The starting design was a 118-residue nanobody (VHH) modelled against the C-terminal region of an Actinomycetota uracil-DNA glycosylase, the repair enzyme that removes uracil from DNA.

Target sequence: MVSRSEQNPNHRPAQQGRVVQPAVRHSQSQQRPPRTAGEQFSEAVKRRAEELVAQIHPDWELPHVHIVLAKALAEAEAGQRILPAQENILRAFRVPPSEVRVLIVGQDPYPTPGHAVGLSFSAELPQGVPYPKSLVNIFTEYEQDLGLSRPQSADLSPWLDQGVMLLNRVLTVRAGQAGSHRNGGWEQITEAAVRQISENPQFAAILWGRPAQQLAPIIGKERCVMSPHPSPLSAYRGFFGSKPFSRVNQILVDRGADPVDWDLSR

Starting nanobody: QVQLVESGGGLVQAGGSLRLSCAASGFISSIRNIAWFRRAPGKEREFVAAIFFAGGEIFYTDSVKGRFTISRDHAKNTVSLQMNSLRPEDTAVYYCATKLFGDPRRYWGQGTRVTVSA

Numbering runs sequentially along each chain and follows no antibody scheme. The nanobody sat with much of its framework against the target. Its F47 covered target V253 and G256 through P259, while its A50, F52 and F59 also gathered around that proline. Binder F37 and R106 met target D258, the arginine through a salt bridge. From CDR1, R32 paired with target D261, and from CDR3, F101 rested against target R266. All structures and outcomes here came from computational prediction of the interface, and none was confirmed by experiment.

In trial 1, A50W was strongly disfavored by the calculation. The small CDR2 alanine had fitted against target P259, and with tryptophan there the nanobody could no longer be placed reliably. Several aromatic side chains already surrounded the proline, so there was probably no room for an indole ring.

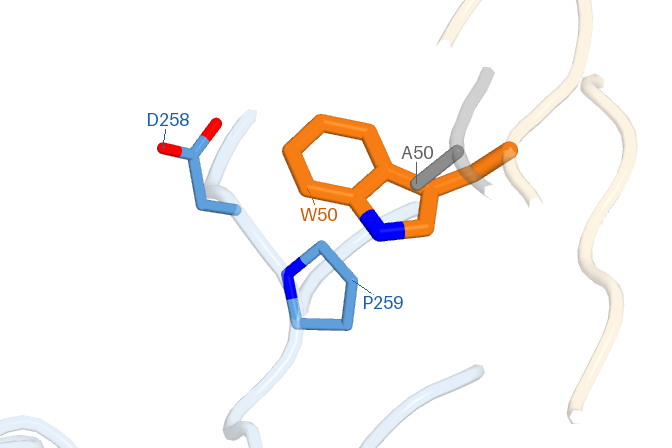
A50W is shown beside target D258 and P259, with the old side chain in gray, the new one in orange and target residues in blue. Only one of the repeated predictions is pictured each time, with dashes for its possible hydrogen bonds; the text follows the consensus of the predictions, so the two can differ.

Trial 2, N33D in CDR1, was predicted to be very damaging. The asparagine had only grazed target D261, and the aspartate variant had no dependable binding arrangement. Since the two side chains are nearly the same shape, the likely cause was a new negative charge beside the target's carboxylate.

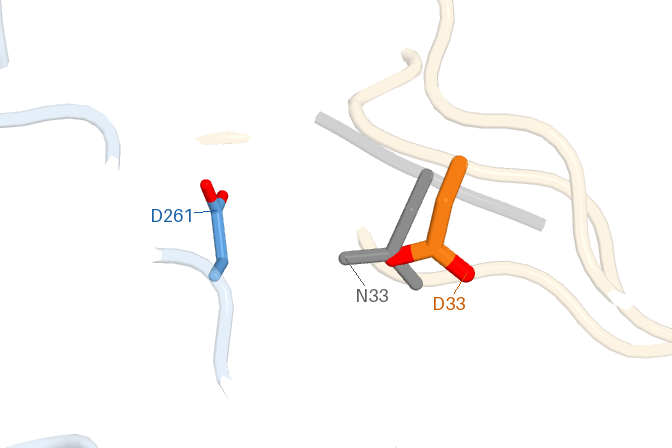
The N33D replacement is drawn with target D261.

In trial 3, the calculation heavily disfavored F52Y. This CDR2 phenylalanine had lain along target P259, V260 and D261, but adding a hydroxyl left the placement of the binder uncertain. The longer, more polar ring may have crowded the site, or buried its hydroxyl without a partner. The starting sequence remained the working design.

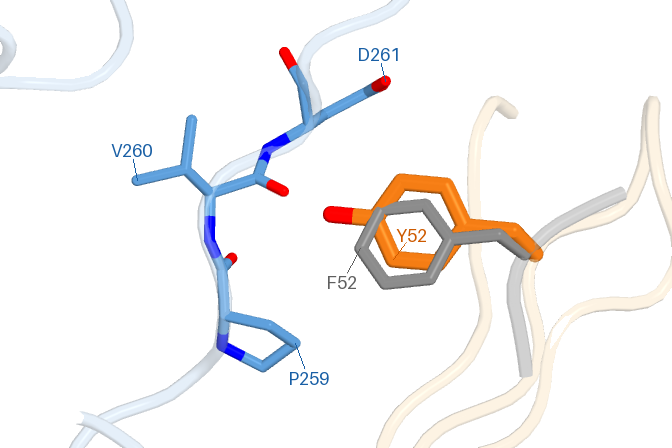
F52Y is laid onto the earlier design's pose, next to target P259, V260 and D261.

Trial 4 introduced D103S/P104S in CDR3 and was predicted to be highly advantageous. Neither original residue had touched the target consistently, whereas S104 settled against target D161 and S103 brushed it. Elsewhere, binder N33 gained a hydrogen bond to target D261, binder F101 reached target P158, and binder F59 exchanged target S246 for V253. Framework residues Y60 and T61 lost their hydrogen bonds to target Q250 and V253.

Removing a negative charge may have eased the approach to target D161, and removing a proline may have let the loop adjust, but the separate contributions were not tested. Both serines entered the working design.

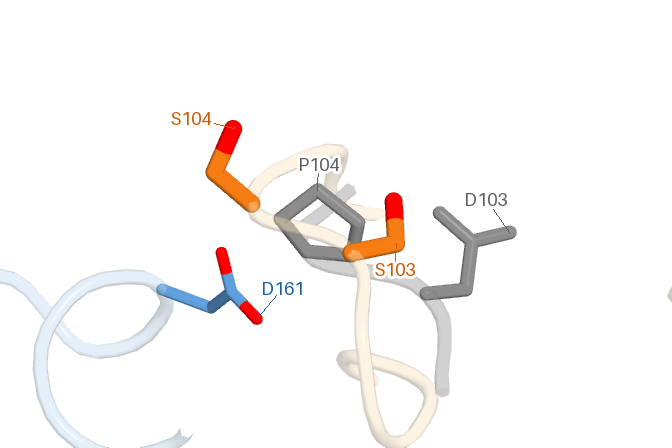
D103S and P104S appear alongside target D161.

In trial 5, K99N/R106E was predicted to be severely damaging and was set aside. In CDR3, K99 had been close to the similarly charged target R101, and R106 had formed the salt bridge with target D258. The variant gave no trustworthy complex. Putting glutamate opposite that aspartate plausibly outweighed any relief from removing the lysine, although either replacement could have contributed.

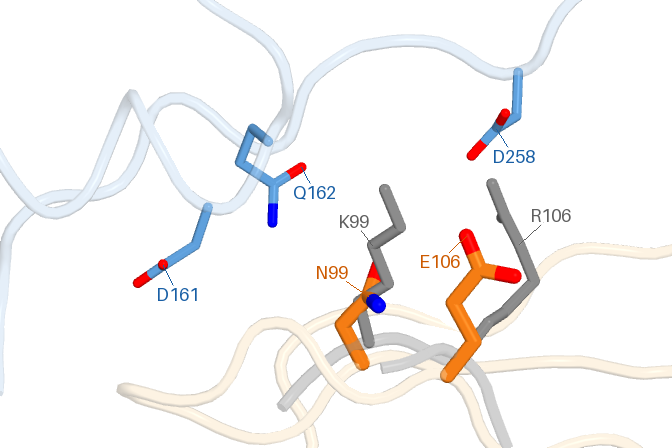
K99N/R106E is superimposed on the earlier design's pose, with target D161, Q162 and D258 drawn.

Trial 6, G55L in CDR2, was favored by the calculation. Glycine had made only glancing contact with target L146, G147 and L148, while leucine nestled against G147 and L148. A nonpolar side chain probably covered surface on this loop that glycine could not. Binder K99 also gained a hydrogen bond to the backbone of target D161, and the backbone of binder S103 formed one with the same residue. Binder E57 and F59 lost their packing against target L146 and N249, respectively. L55 was carried forward.

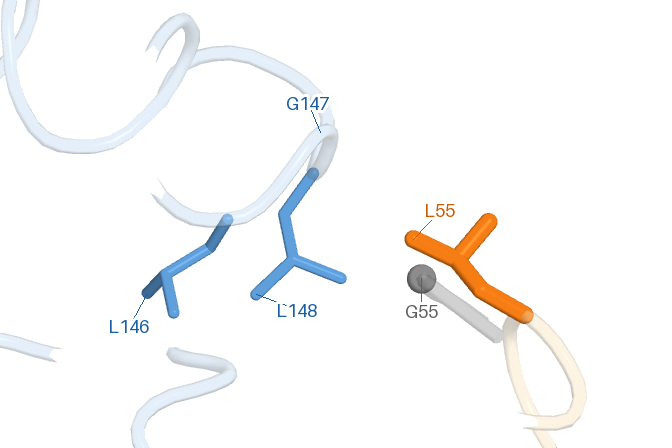
G55L is shown with target L146, G147 and L148.

Trial 7 repeated F52Y in the updated working design, and it was again strongly disfavored. Phenylalanine had still been touching target P259, V260 and D261, and tyrosine again left the complex poorly defined. The replacements accepted in between had evidently not made the hydroxyl easier to accommodate.

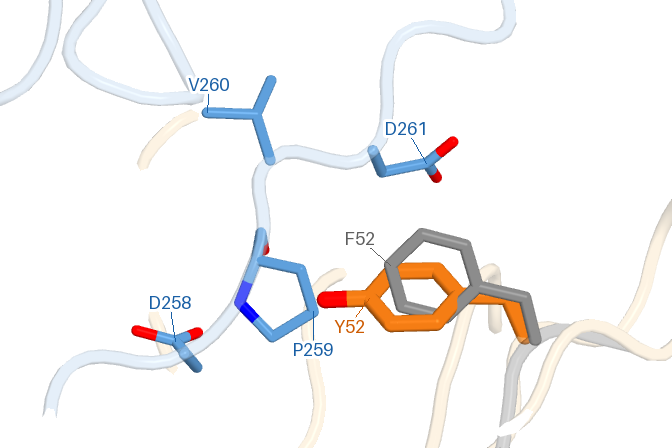
Target D258, P259, V260 and D261 are drawn with F52Y, overlaid on the earlier design's pose.

In trial 8, F52L was predicted to be advantageous. Leucine kept the contact with target D261 but gave up those with P259 and V260, and binder R32 lost some packing against target D263. These losses do not explain the improvement. Taken with the tyrosine results, it suggested that a smaller nonpolar side chain fitted this position more comfortably. L52 joined the working design.

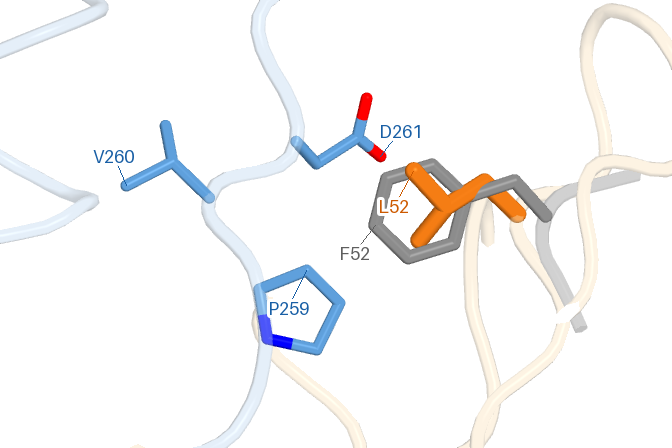
F52L is pictured beside target P259, V260 and D261.

Trial 9, N33Q/I58K, was predicted to be tolerated, with essentially no change. The longer glutamine hydrogen-bonded to target Q162 where asparagine had bonded to D261, so one polar contact may simply have substituted for another. Binder position 58 in CDR2 had no lasting contact as either isoleucine or lysine. Neither replacement was kept.

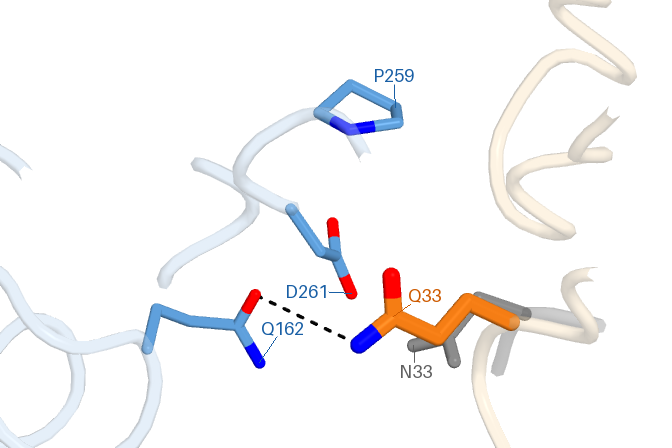
N33Q is shown with target Q162, P259 and D261.

In trial 10, A54E was sharply disfavored by the calculation. The CDR2 alanine had sat just within reach of target L148 and D263, and the glutamate variant could not be positioned with confidence. Repulsion from target D263 was a reasonable explanation, though the extra bulk may also have mattered.

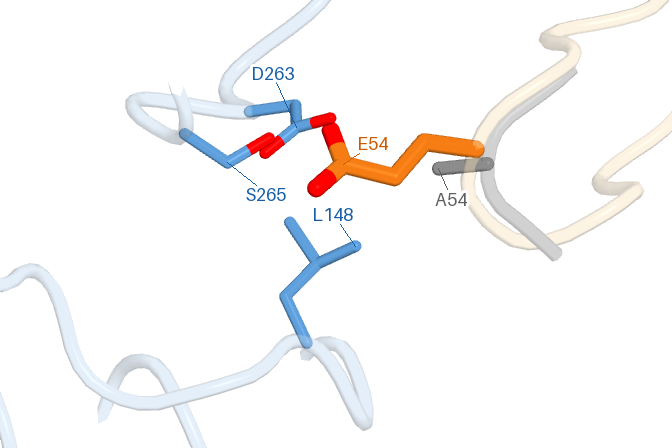
A54E is laid onto the earlier design's pose, near target L148, D263 and S265.

Trial 11, N33Y, was predicted to be highly damaging. Tyrosine formed a hydrogen bond with target D258 in place of the asparagine's bond to D261, and the surrounding contacts shifted. Binder R32 gave up a salt bridge with target D263 and a hydrogen bond to the backbone of S265, turning instead to D261 and Q162. Binder L52 lost target D261, while the backbone of binder S29 gained a hydrogen bond to target R266. The large ring seemed to force a rearrangement whose new contacts did not repay those lost.

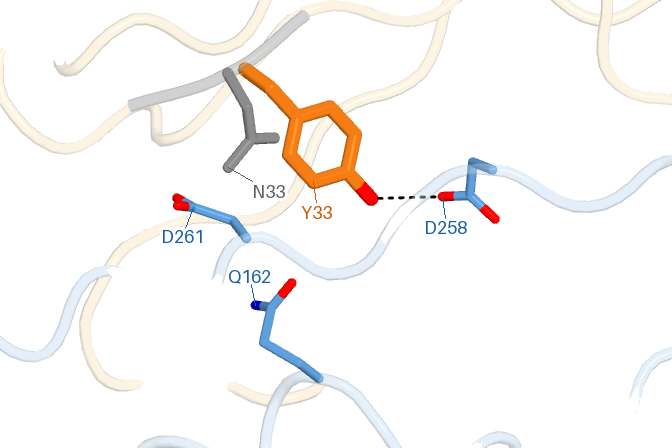
N33Y appears with target Q162, D258 and D261.

In trial 12, the calculation strongly disfavored L55F. Leucine had rested against target G147 and L148, but phenylalanine produced no reliable placement. Hydrophobic character alone was apparently insufficient, and a rigid, flat ring may have fitted this loop less well than a branched aliphatic chain.

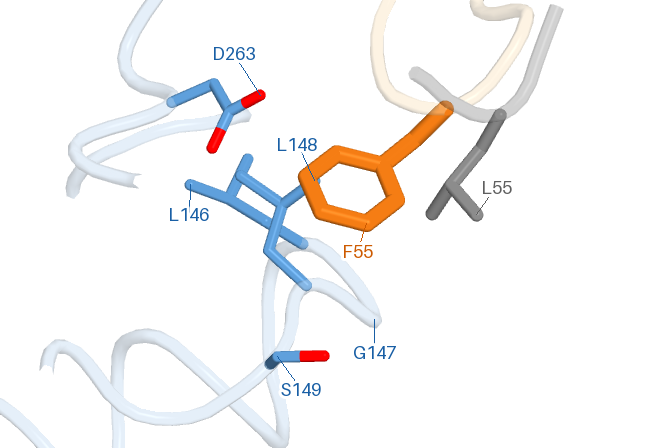
L55F is overlaid on the earlier design's pose, with target L146 through S149 and D263 drawn.

Trial 13 combined I34V/L55G and was predicted to be very damaging. Binder position 34 in CDR1 made no consistent target contact before or after. Glycine at 55 left only a faint touch on target L148, and although binder A54 and F59 gained contacts with target D263 and N249, these did not compensate. Losing the leucine was the likelier cause, in keeping with trial 6, but an internal effect of I34V could not be excluded.

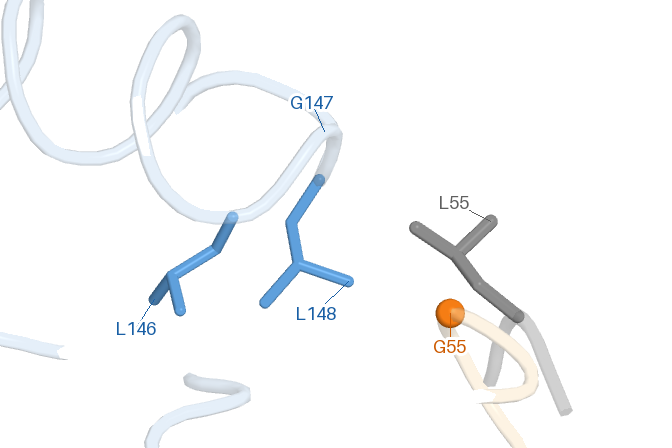
L55G is drawn next to target L146, G147 and L148.

In trial 14, A54R was heavily disfavored by the calculation. Where alanine had scarcely reached the target, arginine lay against L148, formed a salt bridge with D263 and hydrogen-bonded to S265. Binder F101 gained contact with target S265 too. These attractive-looking contacts do not account for the result. Because long side chains of both charges fared poorly, the position may have needed a small or uncharged residue.

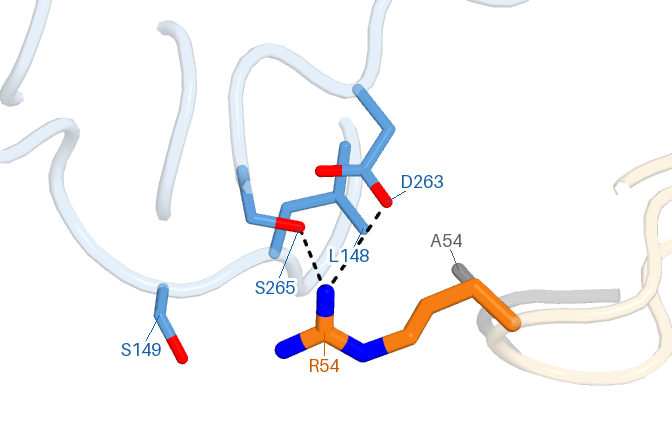
A54R is shown among target L148, S149, D263 and S265.

Trial 15, R106N, was predicted to be severely damaging. Arginine had paired with target D258 despite lying near the positive target R101, and with asparagine no convincing complex emerged. This replacement isolated position 106 as trial 5 had not, and suggested that the salt bridge was worth more than any nearby repulsion cost. A short, neutral amide could offer neither the same reach nor the charge.

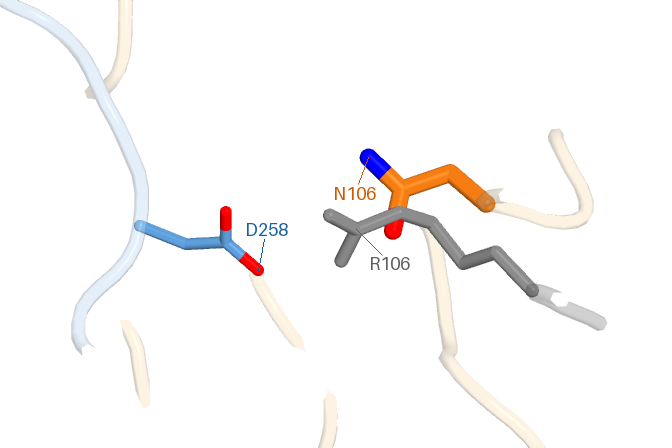
The R106N replacement is pictured with target D258.

The best design was therefore the working design from trial 8, carrying F52L/G55L/D103S/P104S. The calculation favored it greatly over the start and modelled its interface with confidence.

Final nanobody: QVQLVESGGGLVQAGGSLRLSCAASGFISSIRNIAWFRRAPGKEREFVAAILFALGEIFYTDSVKGRFTISRDHAKNTVSLQMNSLRPEDTAVYYCATKLFGSSRRYWGQGTRVTVSA

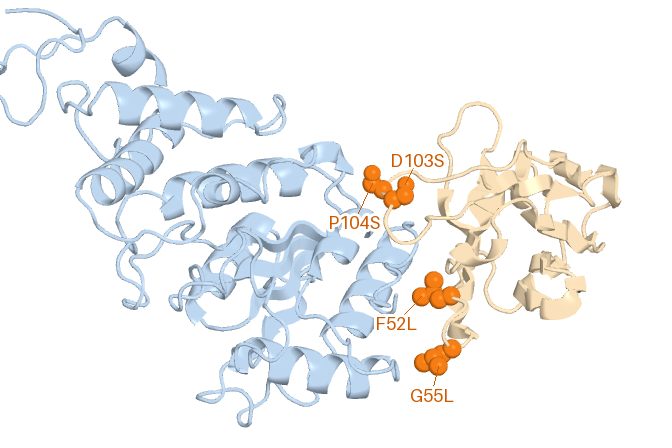
The whole final complex is shown with the target in pale blue, the binder in pale orange and the side chains that differ from the start as orange spheres.

For this target, the predictions favored a nonpolar face over target V253 and A257 through D261, supplied by binder F37, F47, A50, L52 and F59, although the three phenylalanines were never varied. Within that face they preferred a small residue at 50 and leucine over an aromatic ring at 52. Another leucine at binder position 55 suited the target's G147 and L148. Around these contacts, the preferred design met the target's acidic residues with positive or neutral polar partners: binder R106 at D258, R32 at D263, an amide at 33 near D261 or Q162, and the serine pair at 103 and 104 beside D161. Binder K99 and F101 extended the CDR3 contact to the backbone of target D161 and to P158, L264 and R266.

The predictions argued against acidic replacements facing the target's aspartates, giving up binder R106, and reducing position 55 to glycine. They also disfavored tryptophan at binder position 50, tyrosine at 33 or 52, phenylalanine at 55, and long charged side chains at 54, even when these added contacts.